Student: The target is a WGR domain-containing protein from Okeania, possibly just one domain of it, and the site spans helices, strands and loops. The binder is a nanobody, numbered sequentially rather than by an antibody scheme.

Target: MEEKNEVMSIKKASLRYQDEKSDKVYEVEIVYHGWNKYQVNFSYGRTGRKLKSDTKTKTPVSLNEAETIFDELVNYKQKRGYNISDFQHIYYEYLLEISLPERQKIIN

Starting nanobody: QLQLVESGGGLVQAGGSLRLSCTASGSADFMGWFRQGPGKEREFVAVIDLVYGITYYVDSVKGRFTISRDNAKNTLYLQMNSLKSEDTAVYYCAAQRFRNILKTYWGKGTRVTVSS

Backbone model:
């Protein structure tokens, strides 16, 4: 029996801050919950340890709103010295069986 | 193909309650209720993410309607309390699967009429 990915993440960024005293990560993602309902969730903590998680969107929002919140979080962390260590548009990986224009219509 | 069959519609007086059911012929990852009132476009009522249990409601029904699922029976419910005349509509069950969210499966609908 195959294990399914239970989270429909459509965009994810991982950021890392490292200096002589600190090594920490910040992760943010947009998660699809059905019919134009999205959450922007984040996780943070020290590199290599269990991360704390929370959401910016206790009530789900539209894709456009989720994209704005996502971008604001990434930009804020970059201004604070974090660097992007990974960036994924994970949604495409789950939709490889349909055409790209159709996937983009759902996302937008 | 996923088949959805709604039931439980009928005539009810304002202030009353009604419970809609939707039986699915297979699994889905997201399910919801939509409604279409006379002369109006179909509108969102409630959705449940069946993986995480997250629910969301249109503001006009918050606190009055509850979406839920019987996992063992592939059956989605909408408990409607404190019904108002503006809730009069054909109610449609809807489903999406994770692998193809471009496709929404629709039931044929069940009519709810709320008299004053």
């Amino acid at each position: 029996m195959e294990e399914k990915n239970e989270v429909m993440s459509i965009k994810k960024a991982s950021l890392r801050y490292q200096d002589e005293k600190s090594d920490k990560v910040y992760e943010v993602e947009i998660v699809y919950h059905g019919w134009n309902k999205y959450q922007v969730n984040f996780s943070y903590g020290r590199t290599g340890r269990k991360l704390k998680s929370d959401t910016k969107t206790k009530t789900p929002v539209s894709l456009n709103e989720a994209e704005t919140i996502f971008d604001e979080l990434v930009n804020y962390k970059q201004k604070r010295g974090y660097n992007i260590s990974d960036f994924q548009h994970i949604y495409y990986e789950y939709l490889l069986e349909i055409s790209l224009p159709e996937r983009q219509k759902i996302i937008n | 193909q996923l088949q959805l069959v709604e039931s439980g519609g009928g005539l009810v007086q304002a202030g009353g309650s009604l419970r809609l059911s939707c039986t699915a012929s297979g699994s889905a990852d997201f399910m919801g209720w939509f409604r279409q009132g006379p002369g109006k476009e179909r509108e969102f009522v409630a959705v449940i993410d069946l993986v995480y249990g997250i629910t969301y409601y249109v503001d006009s029904v918050k606190g009055r309607f509850t979406i839920s699922r019987d996992n063992a029976k592939n059956t989605l419910y909408l408990q409607m309390n404190s019904l108002k005349s503006e809730d009069t509509a054909v109610y449609y069950c809807a489903a999406q699967r994770f692998r193809n969210i471009l496709k929404t499966y629709w039931g044929k609908g069940t009519r709810v009429t709320v008299s004053s």

Tutor: Every structure and binding effect here is computed, not measured. The starting design has no reliable pose, so its contacts are unknown.

Student: Round one is Y56→Q/I101→Y, beside CDR2 and within CDR3. Is this variant a weaker or stronger partner?

Tutor: Weaker, the prediction suggests. Its placement is also uncertain, so no contacts explain why.

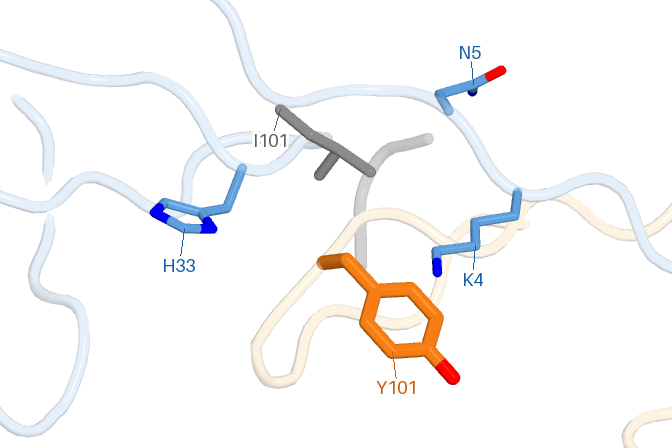
I101→Y near target K4, N5 and H33, with the old side chain gray, the new orange and target residues blue. These views use one predicted model apiece and draw its polar contacts as dashes; some don't hold up in repeat predictions, and the text doesn't count them.

Student: How does L102→H/T104→F, in CDR3, affect the favourability of binding?

Tutor: It is predicted to go down, again with no dependable pose.

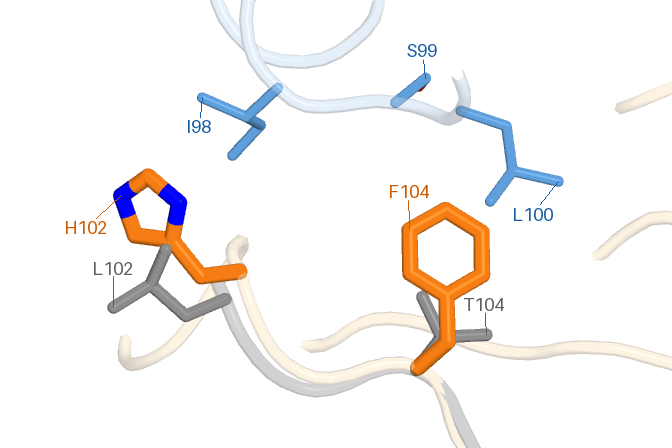
L102→H/T104→F with target I98, S99 and L100.

Student: Does D49→Y/T104→S, in CDR2 and CDR3, improve complementarity?

Tutor: No, modelled binding worsens, and the interface remains unresolved.

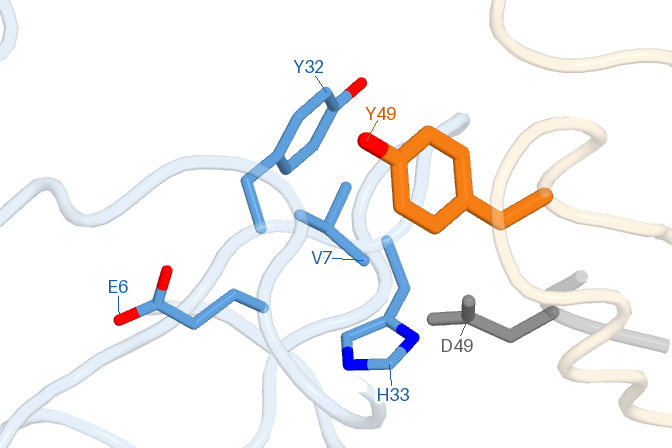
D49→Y with target V7, Y32 and H33.

Student: Is binding better after V51→I/A94→L, in CDR2 and at the base of CDR3?

Tutor: No, it's predicted to be worse, with no clear structural cause. The starting design remains the current lead.

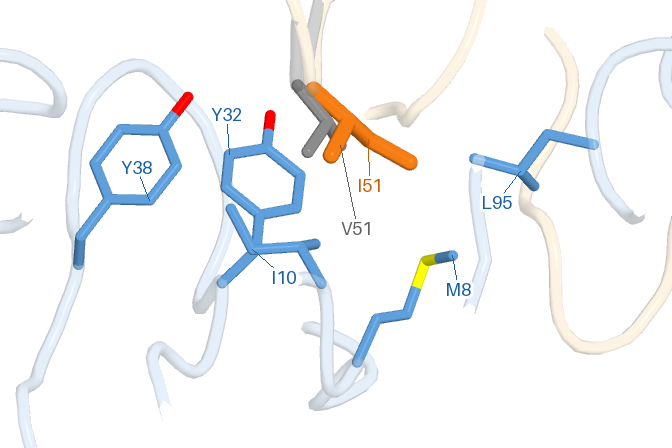
V51→I with target M8, I10 and Y32.

Student: What would you expect I54→W/R99→M, in CDR2 and CDR3, to do to binding?

Tutor: I'd expect it to strengthen binding greatly, and both substitutions are kept. A credible pose emerges: binder W54 lies against target H33, K37, Q39 and P60 and hydrogen-bonds to Q39, while binder M99 only grazes target Y94. Tryptophan's broad ring and NH donor plausibly suit that patch better than isoleucine, though this round cannot separate the two changes.

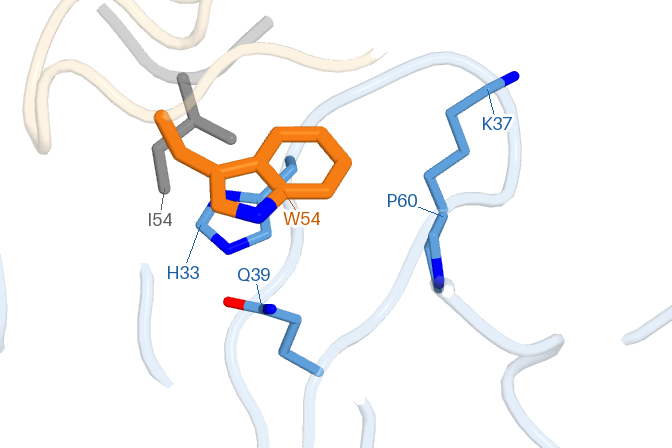
I54→W with target H33, K37, Q39 and P60.

Student: Binder D29, in CDR1, rests against target M8. Does D29→Y make a weaker or stronger partner?

Tutor: Much weaker, by prediction, and the pose becomes uncertain. Perhaps the ring is too bulky there, or the negative charge matters.

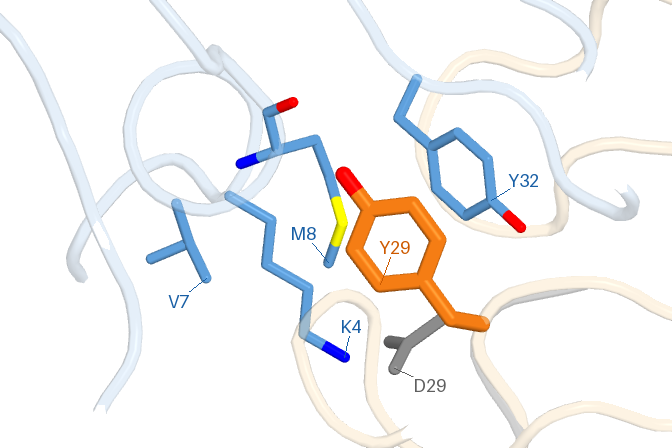
D29→Y overlaid near target K4, V7, M8 and Y32.

Student: Binder Y56 contacts target K37, T59 and P60, and binder N100 brushes target Y94. How does Y56→D/N100→G affect favourability?

Tutor: Computed favourability drops sharply, leaving no trustworthy pose. Aspartate may forfeit the ring's packing, and glycine may loosen CDR3.

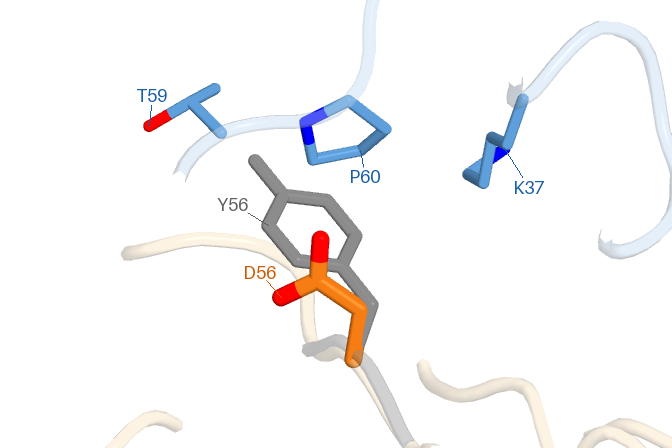
Y56→D overlaid near target K37, T59 and P60.

Student: Binder F30 covers target Y32, H33, G34 and W35. Binder F98 meets target V7, M8, I10 and Y32, with a backbone hydrogen bond to Y94. Does F30→P/F98→Y improve the fit?

Tutor: No, predicted binding is far worse, with no settled pose. Proline removes a ring and constrains CDR1, while tyrosine brings a hydroxyl to a largely nonpolar patch. Either could be responsible.

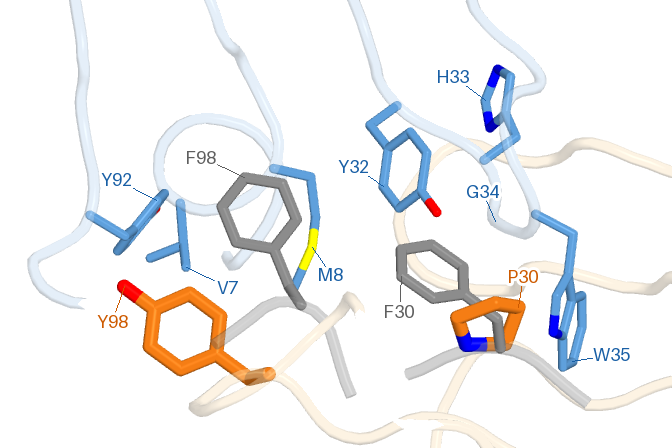
F30→P/F98→Y overlaid near target V7, M8, Y32 and W35.

Student: Binder A94 touches target W35, and binder M99 grazes target Y94. Is binding better after A94→V/M99→F?

Tutor: No, it's computed to be much worse, and the binder cannot be placed reliably. Valine might crowd target W35, but the phenylalanine could also contribute.

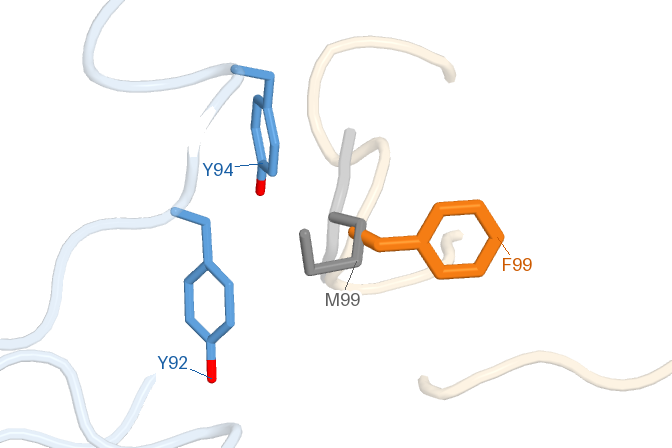
M99→F overlaid near target Y92 and Y94.

Student: Binder I101 sits against target Y32, Y94 and L95, with a backbone hydrogen bond to Y94, which binder N100 skims. What should N100→Y/I101→R do to binding?

Tutor: It is expected to weaken it greatly. The pose shifts: binder Y100 skims target Y94, and binder R101 only brushes target Y94, E97 and I98. Binder F98 trades target I10 and Y32 for Y94, and binder V51 loses target M8, although binder L102 gains target Y32. A charge replacing hydrophobic packing is a plausible cause.

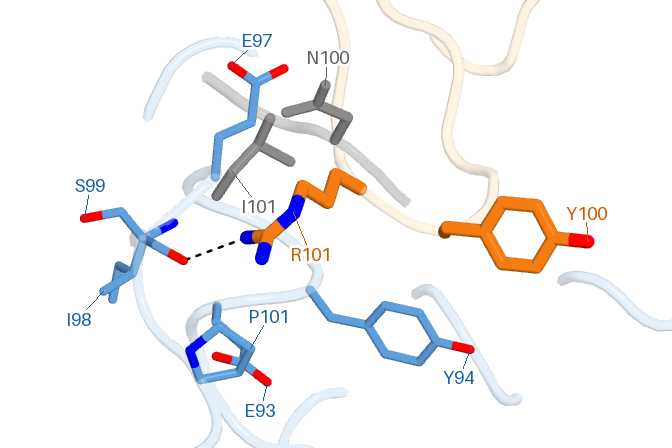
N100→Y/I101→R with target Y94, E97 and I98.

Student: Binder W54 holds the target patch around Q39, and binder F98 the one around M8 and Y32. Is W54→I/F98→Y a weaker or stronger partner?

Tutor: Far weaker in the prediction, with no dependable pose. Losing the tryptophan probably hurts, but F98→Y has now appeared in two losing pairs and may share the blame.

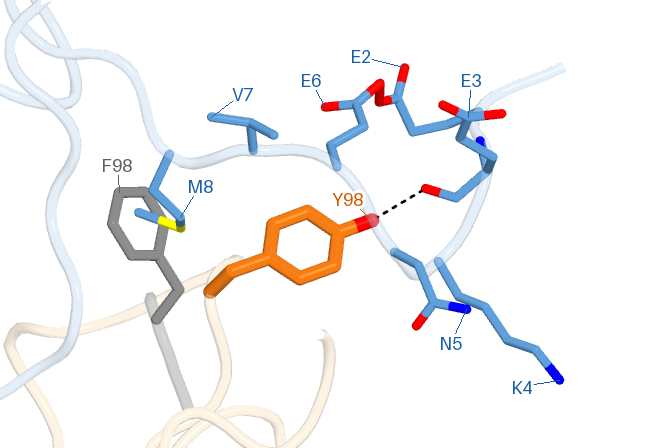
F98→Y with target residues E2 through M8.

Student: Binder F30 lies along target Y32 to W35, while binder R97 has no consistent contact. What happens to favourability with F30→L/R97→H?

Tutor: It falls steeply in the model, and the pose is unclear. Leucine may not replace a flat ring, or the arginine may support CDR3's shape.

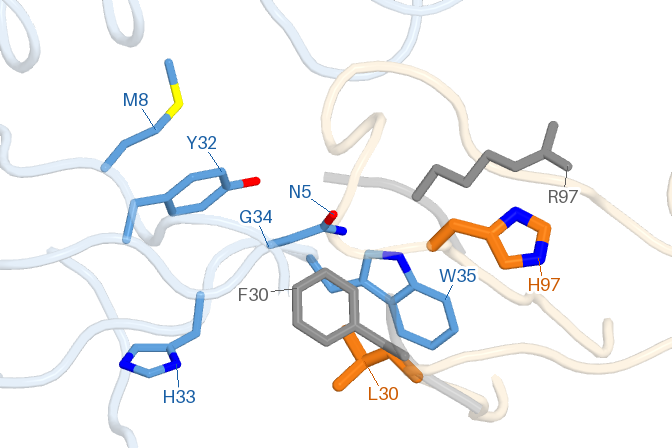
F30→L/R97→H with target Y32, H33, G34 and W35.

Student: Binder F98 meets target V7, M8, I10 and Y32, and binder N100 hardly reaches target Y94. Does F98→I/N100→F improve complementarity?

Tutor: No, predicted binding worsens greatly. Binder I98 keeps target V7 and Y32 but loses M8, I10 and the backbone bond to Y94. Binder F100 just grazes target I107. Isoleucine seems too small to fill the patch, though its effect isn't isolated.

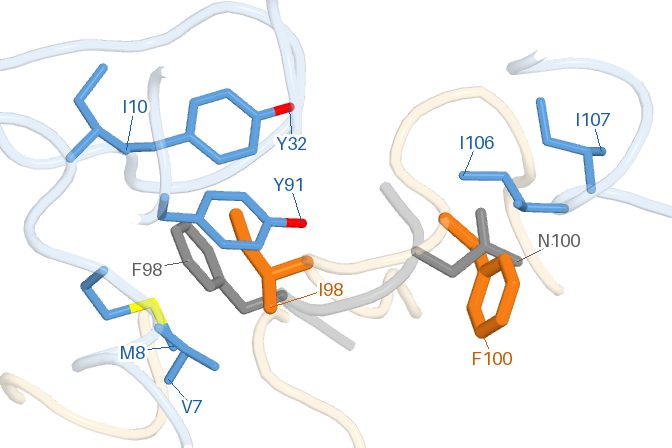
F98→I/N100→F with target V7, M8, I10, Y32 and I107.

Student: Binder F98 occupies that same patch, and binder T104 touches and hydrogen-bonds to target W35. Is binding better after F98→W/T104→K?

Tutor: No, it's modelled as far worse, without a reliable pose. Tryptophan may overfill the patch, and a long lysine may not reproduce threonine's close hydrogen bond.

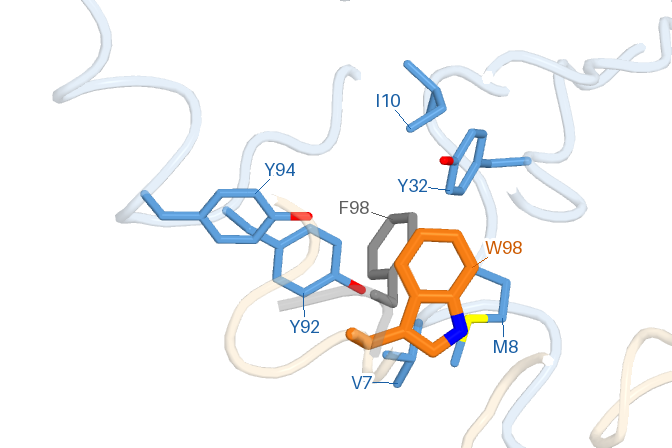
F98→W overlaid near target V7, M8, I10 and Y32.

Student: Binder D49 rests on target H33 and hydrogen-bonds to it. What would you expect from D49→N?

Tutor: Stronger predicted binding, so it joins the current lead. Binder N49 keeps both interactions and adds a hydrogen bond to the backbone of target Y32, although binder Y52 loses touch with target H33. The likely reason is that an amide, similar in size to the carboxylate, can also donate a hydrogen bond.

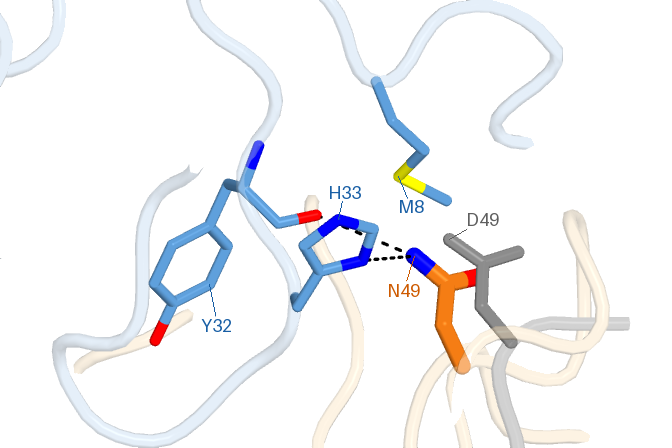
D49→N with target M8, Y32 and H33.

Student: Binder M99 now has no persistent contact. Does M99→R make a weaker or stronger partner?

Tutor: Apparently neither, by prediction, so methionine stays. Binder R99 brushes target Y91, which binder F98 now also contacts. Since restoring arginine matters so little, I54→W probably drove the gain from I54→W/R99→M.

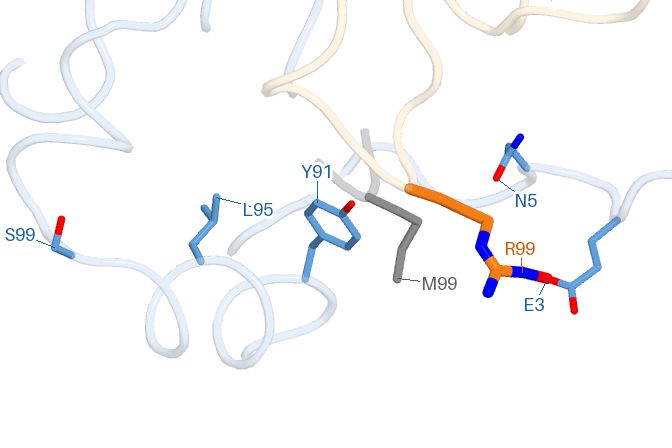
M99→R with target Y91, L95 and S99.

Student: Binder Y52 lies against target M8 and V31, and binder L102 skims target L100 and R103. How does Y52→R/L102→G affect favourability?

Tutor: It is predicted to rise, and both substitutions are kept. Binder R52 contacts target N5 and V31, hydrogen-bonds to N5's side chain and backbone, and forms a salt bridge with target E29. Binder G102 grazes target L95 and L96. Binder V51, Q96 and F98 gain contacts with target K4, Y32 and I90, respectively. Arginine seems suited to this polar, acidic spot, but glycine may also help CDR3 settle.

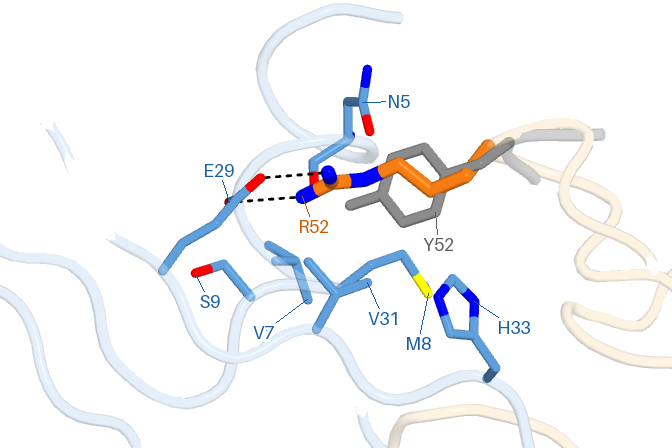
Y52→R with target N5, M8, E29 and V31.

Student: Which design is best overall?

Tutor: The one carrying D49→N/Y52→R/I54→W/R99→M/L102→G. It has a confidently modelled interface and is predicted to bind far better than the start.

Final nanobody: QLQLVESGGGLVQAGGSLRLSCTASGSADFMGWFRQGPGKEREFVAVINLVRGWTYYVDSVKGRFTISRDNAKNTLYLQMNSLKSEDTAVYYCAAQRFMNIGKTYWGKGTRVTVSS

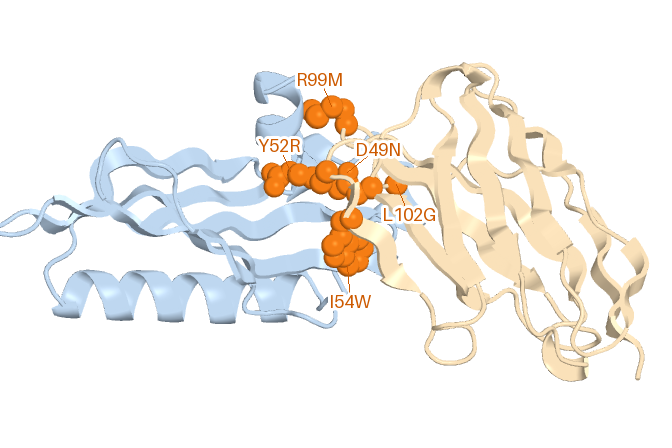
The final complex, with the target pale blue, the binder pale orange and substituted side chains as orange spheres.

Student: So what does this target want from a binder?

Tutor: The predictions favor hydrophobic packing around target M8, Y32 and W35. In the final model, binder F30 spans all three, binder F98 fills the patch by target V7, M8 and I10, and binder I101 meets target Y32, Y92, L95 and L96. Binder F34, V47 and the small A94 surround target W35, with binder Q96 and T104 adding hydrogen bonds.

Around CDR2, they favor an amide at 49 for target Y32 and H33, tryptophan at 54 for target Q39 and P60, tyrosine at 56 against target K37, and probably arginine at 52 for target N5 and E29. They also favor keeping binder D29, which ends up salt-bridged to target K4.

They disfavor tyrosine at binder position 29, losing the ring at 30 or 56, swapping phenylalanine at 98, enlarging 94, and placing a positive charge at 101 or 104. All but the first warning come from paired substitutions, so they are less certain individually.